User: The target is a Toprim domain-containing protein from a Nitrososphaeria archaeon, possibly just one domain of it. What site does it offer this 70-residue minibinder?

Target sequence: MVPGRRPSAAREEVLEELERFVRILNESGAVVVVEGESDRRALVESGVSVRVLTLAEFEREVEDMPGQEVELLTDLDRQGEEHFRRLVGRYGGVVRFTTQARDYLRSTTSYRMGMRSVYELLLFYRRNAL

Starting binder: GMTEKEKEKRVREIFDEKLAEIRKSKPELTKGELIAEVRVDTIAQALDEGIDYEIIAKVLKKASEEVKKQ

This is the structural model for those sequences.
Amino acid sequence: MVPGRRPSAAREEVLEELERFVRILNESGAVVVVEGESDRRALVESGVSVRVLTLAEFEREVEDMPGQEVELLTDLDRQGEEHFRRLVGRYGGVVRFTTQARDYLRSTTSYRMGMRSVYELLLFYRRNAL
Amino acid sequence: GMTEKEKEKRVREIFDEKLAEIRKSKPELTKGELIAEVRVDTIAQALDEGIDYEIIAKVLKKASEEVKKQ
């Protein structure tokens, strides 16, 4: 008897989208910036291999990063979108913010289901990947 | 098949079961961590049961808000 259950086609679709999200980050050439340490741990544990900074680390280092491509991953809820706009406004003259991965997340079935937290998305991925 | 109301009831049953299980097994979680864990496990099981994305989203939004207020 095969131990455990095979995930449904619907669950597999969500997992494939999150795997693609991780792949987009790893292939981007950008430094990834997240709001906090739990987000960073979640990305690293999910297989993100590019440099990941917390926002606090980014703010201390940004003046030493002119022209750096940065993918800023605040949460996708109202507060996270407002925070994103403020940070792009504040530092967009120093670094080059990219949105490829963030824009991709908005097209996912996890987004349709109301997942707005980077931590929650990556928890789903890590817990449900086979 | 299940009606929309039956699917809503089922998603809520899964959520409540996961909430009870995770509170017992991981009492150290913050409220936010608890909600994320419960939502993630509920979504996975509801998807496996063939329940529509929109129904899952609707039920979990309400259920999560109720836990936040406790």

Advisor: The site is mostly helical. The target's Ala10, Met113, Met115, Tyr119, Leu123 and Phe124 supply nonpolar surface, alongside the charged Arg11, Glu120 and Arg127 and a loop bearing Ser8. The binder meets it mainly with its second helix. All structures and binding outcomes here are computed, not measured.

User: The first round mutates binder Leu47 to Gln. This second-helix leucine rests against target Ala10, Arg11 and Met113, and its backbone hydrogen-bonds to Ser8. How does the variant's affinity compare with the starting design's?

Advisor: It is predicted to fall far short, so the starting design remains the current lead. Gln47 touches only target Met113, and neighbouring binder Asp48 loses its hydrogen bonds to target Ser8. A polar amide probably suits this greasy patch poorly.

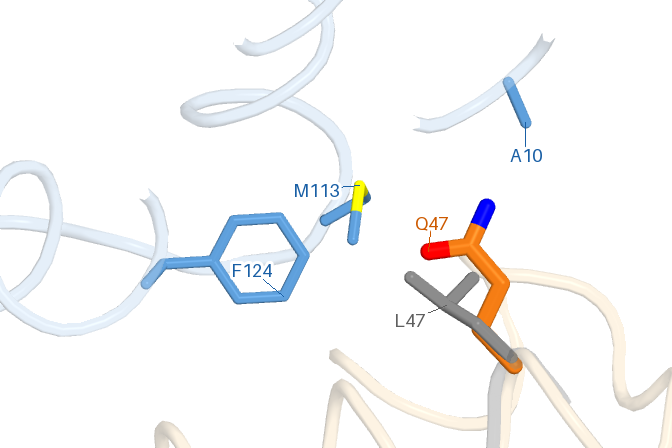
Leu47 to Gln, with the old binder laid onto the new pose, showing the old side chain in gray, the new in orange and target Ala10, Met113 and Phe124 in blue. Each close-up shows one of several predicted models, with close polar atoms joined by dashes; some don't hold up in repeat predictions, and the text doesn't count them.

User: The next round combines binder Glu37 to Tyr, Ile43 to Trp and Leu47 to Met, all in the second helix. Glu37 touches target Leu123 and forms a salt bridge with Arg127, while Ile43 meets target Met113, Met115 and Phe124. Does the combination sacrifice binding strength?

Advisor: No, predicted strength improves greatly, and all three mutations pass into the current lead. Tyr37 lies against target Leu123 and Arg127, Trp43 keeps the isoleucine's partners, and Met47 reaches target Phe124 as well as Ala10, Arg11 and Met113. Several polar links disappear, including the salt bridge from binder Glu54 to target Arg112. Fuller nonpolar packing may outweigh them, but this round cannot credit any single mutation.

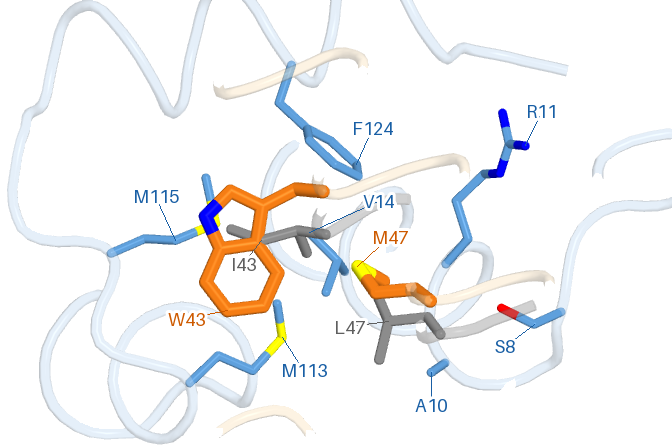
Leu47 to Met and Ile43 to Trp beside target Ala10, Arg11, Met113, Met115 and Phe124.

User: Binder Ala36, in the same helix, touches target Tyr119 and Glu120. Would Ala36 to Met bind any differently from the current lead?

Advisor: Yes, much more weakly in the prediction. Met36 has the same partners, but binder Arg39 loses its packing against target Glu120, and binder Met47 leaves target Phe124. The longer side chain may prop the helix away from the surface.

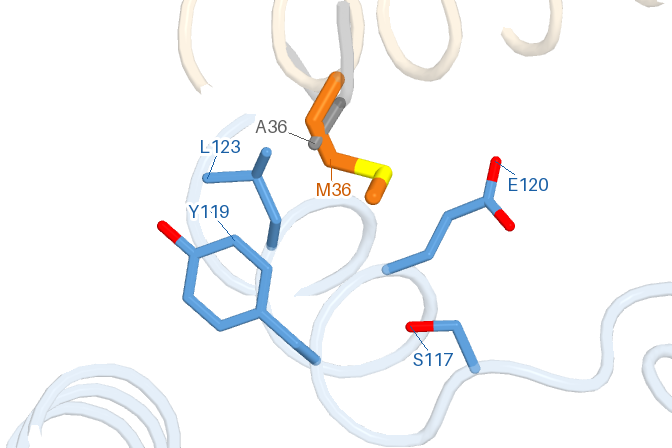
Ala36 to Met near target Ser117, Tyr119, Glu120 and Leu123.

User: Further along, binder Asp41 forms a salt bridge with target Arg127. How does Asp41 to Lys compare in affinity?

Advisor: Its predicted affinity falls far below the current lead's. The variant cannot be placed reliably on the target, so its contacts are unknown. Putting a positive charge beside the arginine likely turns attraction into repulsion.

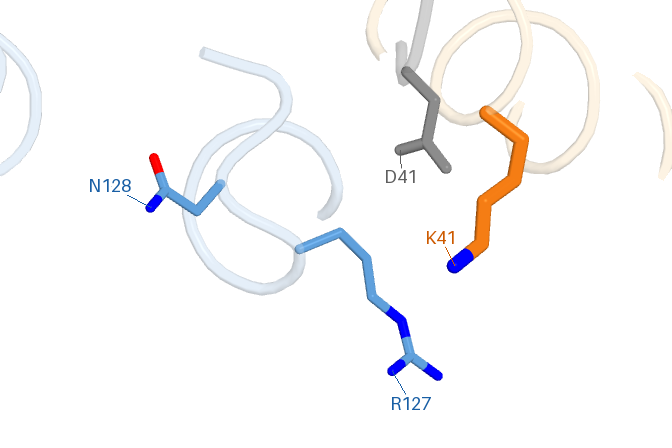
Asp41 to Lys with target Arg127 and Asn128.

User: Back at the binder alanine facing target Tyr119 and Glu120, does Ala36 to Val cost binding strength?

Advisor: Yes, predicted strength drops, though less severely than with methionine. Val36 keeps both partners and adds target Leu123, yet binder Arg39 again loses its packing against target Glu120. An extra contact need not help, and even modest bulk seems to disturb the fit here.

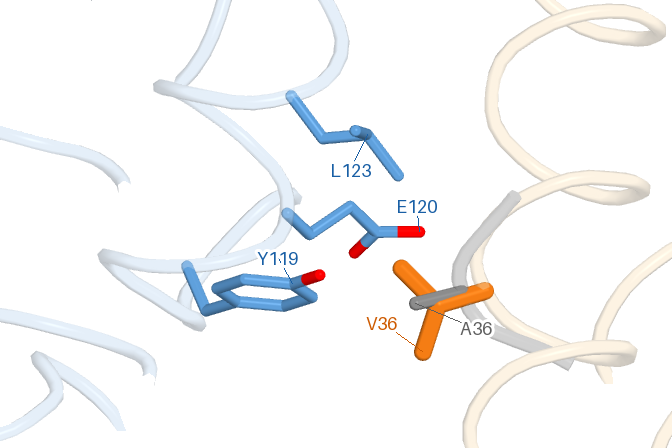
Ala36 to Val beside target Tyr119, Glu120 and Leu123.

User: Binder Glu49, in the second helix, has no lasting contact with the target. Would Glu49 to Pro make any difference?

Advisor: Yes, binding is expected to be far weaker, and no dependable bound arrangement emerges. Proline lacks the backbone hydrogen used in helical hydrogen bonds, so it may distort the stretch carrying binder Met47 and Asp48.

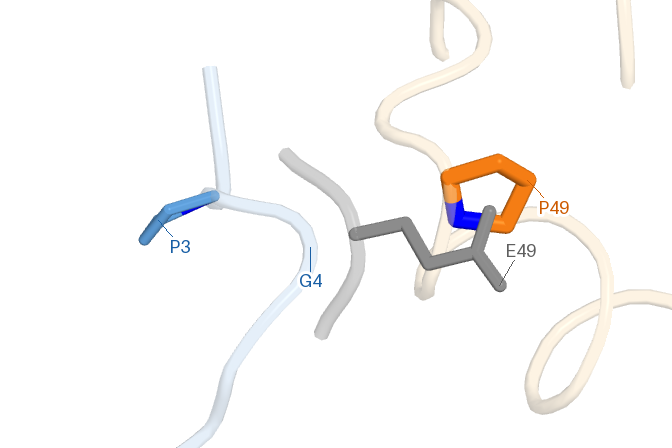
Glu49 to Pro with target Pro3 and Gly4.

User: Binder Tyr37 lies against target Leu123 and Arg127. How does Tyr37 to Glu, restoring the original residue, compare with the current lead?

Advisor: It falls far short in predicted affinity. Glu37 regains the salt bridge with target Arg127 but does not pack against Leu123, and binder Ala44 loses touch with target Phe124. This isolates the tyrosine's value in the current lead: its broad ring apparently offers more than the charge pair does.

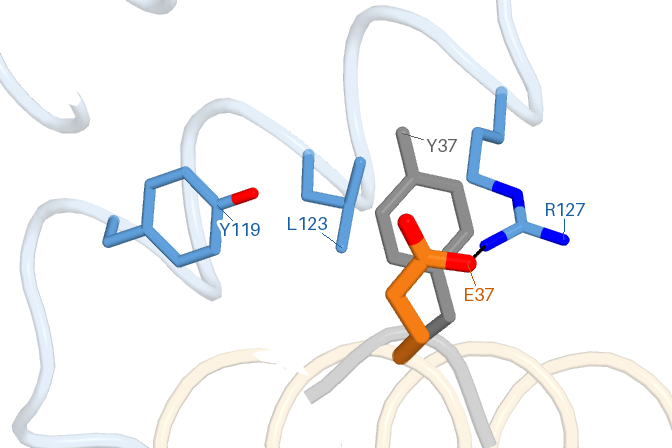
Tyr37 to Glu near target Tyr119, Leu123 and Arg127.

User: Binder Trp43 sits among target Met113, Met115 and Phe124. Does Trp43 to Leu give up binding strength?

Advisor: Yes, a great deal, according to the prediction. Leu43 touches the same residues, so the contacts alone do not explain it. The large indole ring plausibly fills this space more completely.

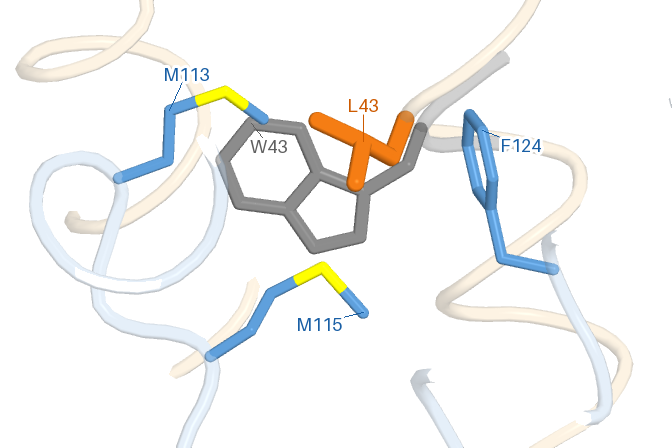
Trp43 to Leu among target Met113, Met115 and Phe124.

User: Binder Arg39, in the second helix, leans on target Glu120 and forms a salt bridge with it. Would Arg39 to Phe alter binding?

Advisor: Yes, modelled binding is much weaker, with no trustworthy placement on the target. The likely cause is that a nonpolar ring leaves the target's glutamate without its positive partner.

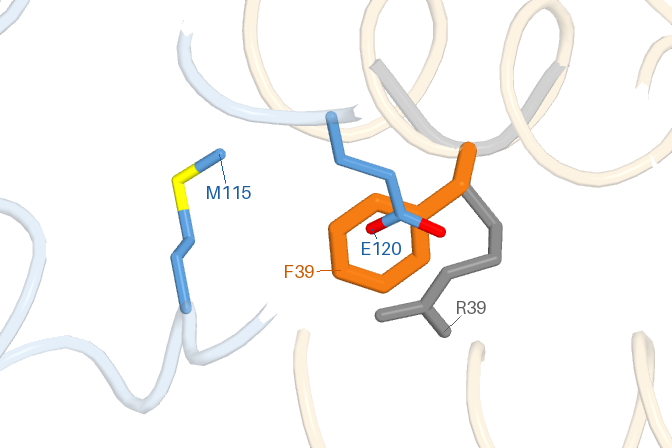
Arg39 to Phe, laid onto the earlier design's pose, with target Met115 and Glu120.

User: This round joins binder Glu33 to Tyr, Ala36 to Leu and Ala44 to Asp. Along the second helix, Glu33 grazes target Ser38 and Tyr119, Ala36 meets target Tyr119 and Glu120, and Ala44 meets target Phe124 and Asn128. How does the affinity compare?

Advisor: It is predicted to trail the current lead by a wide margin, and the bound geometry is uncertain. Bulk at binder position 36 or a charge beside target Phe124 could be responsible, but the effects cannot be separated.

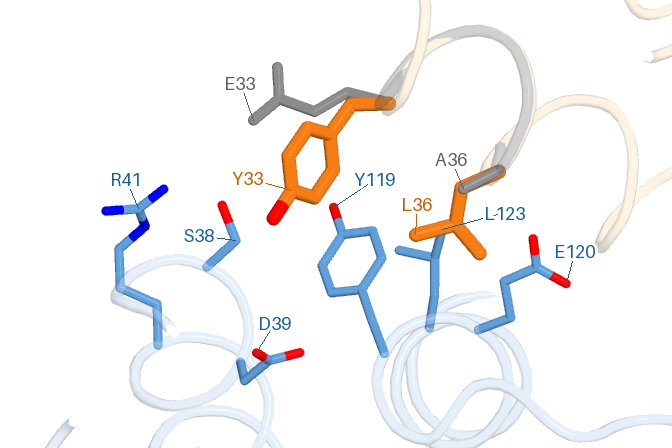
Ala36 to Leu and Glu33 to Tyr, laid onto the earlier design's pose, near target Ser38, Arg41, Tyr119 and Glu120.

User: Now take binder Ala36 to Leu, Ala44 to Ser and Met47 to Ala. The alanines sit as just described, and Met47 touches target Ala10, Arg11, Met113 and Phe124. Is binding strength sacrificed?

Advisor: Yes, the computed loss is large, and no reliable contacts can be read. Shortening binder residue 47 may leave a gap while Leu36 crowds its neighbours, though no mutation can be blamed individually.

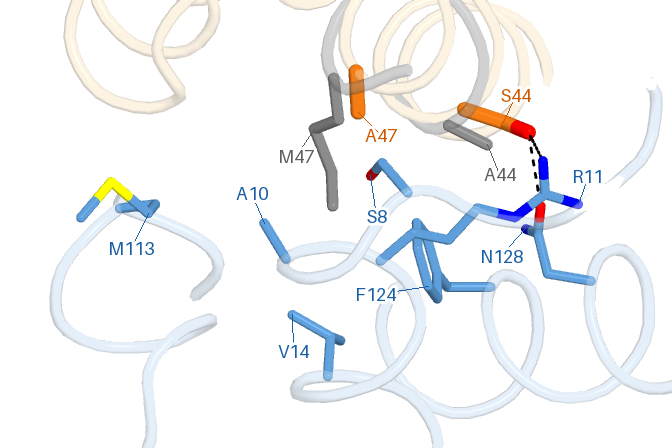
Met47 to Ala and Ala44 to Ser with target Ala10, Arg11, Met113, Phe124 and Asn128.

User: Would binder Tyr37 to His, changing the ring that covers target Leu123 and Arg127, bind any differently?

Advisor: Yes, it is predicted to bind far more weakly. His37 touches target Leu123 and Tyr119, hydrogen-bonding to the latter, but leaves Arg127. Binder Met47 also loses target Ala10 and Arg11. The smaller, more polar ring may seat the helix differently, at a cost to its far end.

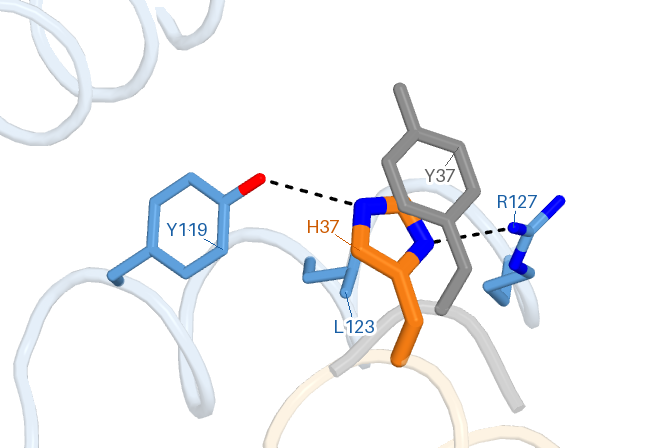
Tyr37 to His beside target Tyr119, Leu123 and Arg127.

User: Another round combines binder Tyr37 to His with Ala44 to Thr and Tyr53 to Pro. Tyr37 sits as before, Ala44 meets target Phe124 and Asn128, and Tyr53, in the third helix, touches target Met113. How does this compare with the current lead?

Advisor: Its expected affinity is far lower. The binder shifts, with His37 again bonding to target Tyr119, Thr44 only brushing target Asn128 and Pro53 making no stable contact. Binder Glu33 gains links to target Ser38 and Arg41, while binder Met47 loses target Ala10 and Arg11. This resembles the histidine alone, although proline may also disturb the third helix.

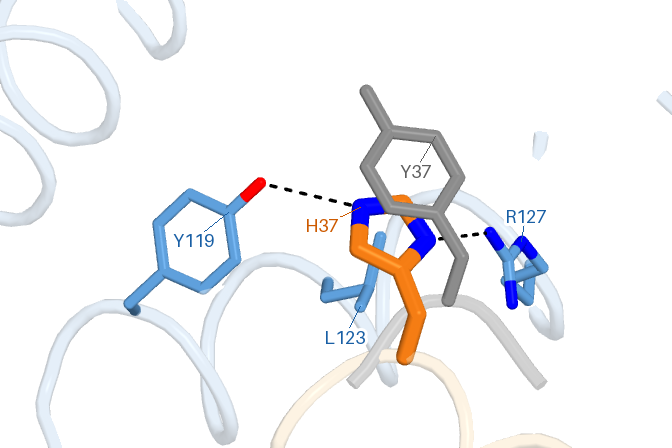
Tyr37 to His in the combined variant, with target Tyr119, Leu123 and Arg127.

User: Binder Arg39 pairs with target Glu120. Does Arg39 to Glu cost binding strength?

Advisor: Yes, predicted strength falls sharply, and the binder finds no convincing position. The two carboxylates would probably repel. Together with the phenylalanine result, this suggests that the positive charge matters.

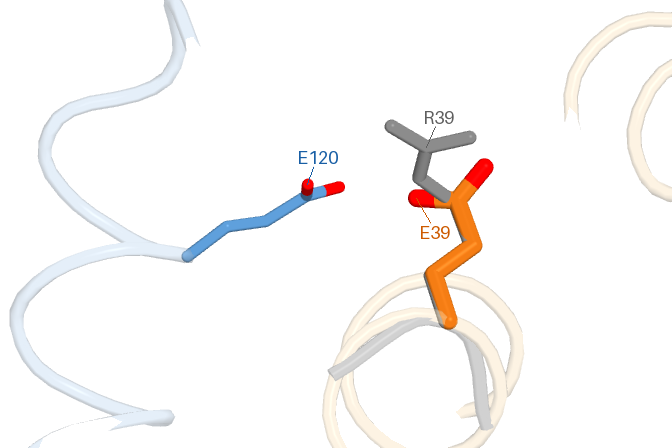
Arg39 to Glu, laid onto the earlier design's pose, with target Glu120.

User: Binder Met47 spans target Ala10, Arg11, Met113 and Phe124. Would Met47 to Thr change how it binds?

Advisor: Yes, computed binding is much weaker. Thr47 reaches only target Arg11, and binder Asp48 loses its contact with target Pro7 and its hydrogen bond to the Ser8 backbone. Threonine is short and glutamine was polar, so this position seems to need both reach and nonpolar character.

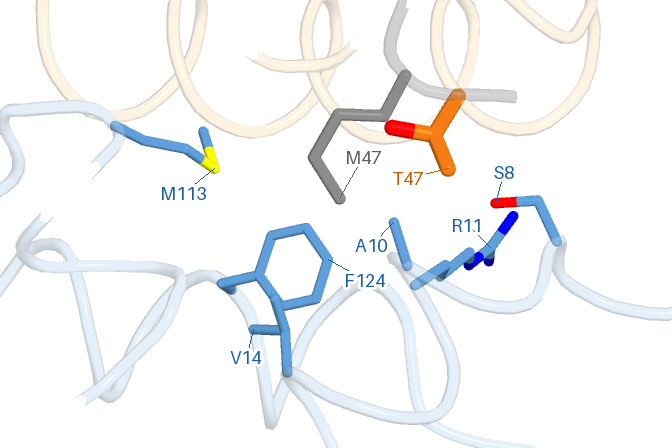
Met47 to Thr near target Ser8, Ala10, Arg11, Met113 and Phe124.

User: Consider binder Arg10 to His, Arg39 to Glu and Asp48 to Glu. Arg10, in the first helix, has no regular target partner, and Arg39 pairs with target Glu120. Asp48 touches target Pro7, hydrogen-bonds to Ser8 and forms a salt bridge with Arg11. Where does this variant's affinity stand?

Advisor: Far below the current lead's, by prediction, with a complex too uncertain to interpret. Arg39 to Glu was very damaging alone and could account for this, so little can be concluded about the other two mutations.

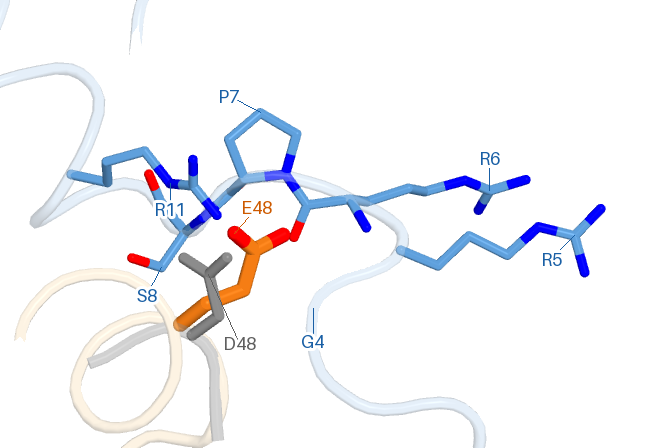
Asp48 to Glu, laid onto the earlier design's pose, near target Arg5, Pro7, Ser8 and Arg11.

User: Binder Val40, midway along the second helix, presses against target Glu120, Leu123 and Phe124. Does Val40 to Ala sacrifice binding strength?

Advisor: No, predicted strength improves, and this becomes the current lead. Ala40 keeps target Leu123 and Phe124, while both it and binder Ala36 let go of target Glu120. Binder Glu33 gains packing and a hydrogen bond with target Ser38, plus a salt bridge with target Arg41. The smaller side chain may let the helix settle more comfortably.

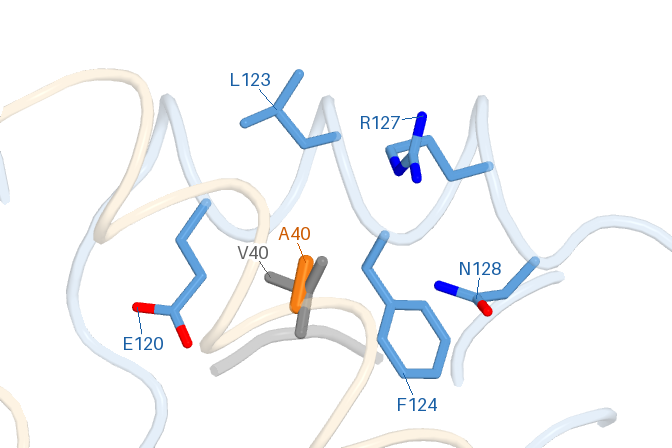
Val40 to Ala with target Glu120, Leu123, Phe124, Arg127 and Asn128.

User: Which design comes out best overall?

Advisor: The one carrying Glu37 to Tyr, Val40 to Ala, Ile43 to Trp and Leu47 to Met, which is predicted to bind far better than the start.

Final binder: GMTEKEKEKRVREIFDEKLAEIRKSKPELTKGELIAYVRADTWAQAMDEGIDYEIIAKVLKKASEEVKKQ

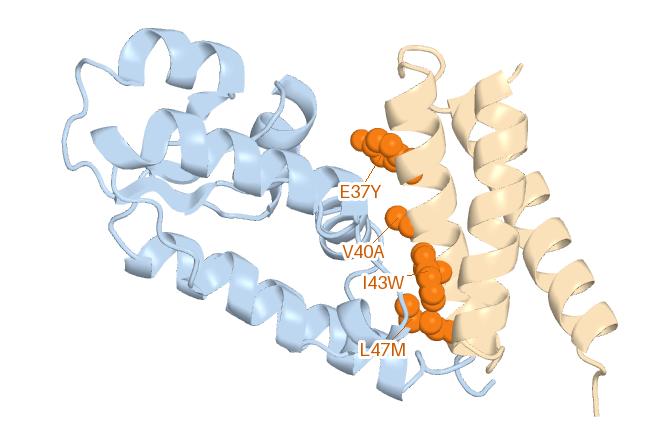
The whole final complex, with the target in pale blue, the binder in pale orange and side chains that differ from the start as orange spheres.

User: What does this target want from a binder?

Advisor: The predictions favor a helix with large side chains at binder positions 37, 43 and 47. Tyrosine at 37 covers target Leu123 and Arg127, tryptophan at 43 meets target Met113, Met115 and Phe124, and a long nonpolar residue such as methionine at 47 reaches target Ala10, Met113 and Phe124. Beside these, they favor alanine at binder positions 36 and 40. Alanine also fits at 44, though it is only ever changed alongside other residues.

Around that core, the favored design matches charges: binder Arg39 with target Glu120, and binder Asp41 with target Arg127. Binder Asp48 with target Arg11 and Ser8, and binder Glu33 with target Arg41 and Ser38, add modelled links that no single mutation tests.

The predictions argue against reversing the charges at binder positions 39 and 41, adding bulk at 36, putting smaller or more polar residues at 37, 43 or 47, and placing proline in the binding helix, even where the original residue has no lasting contact with the target.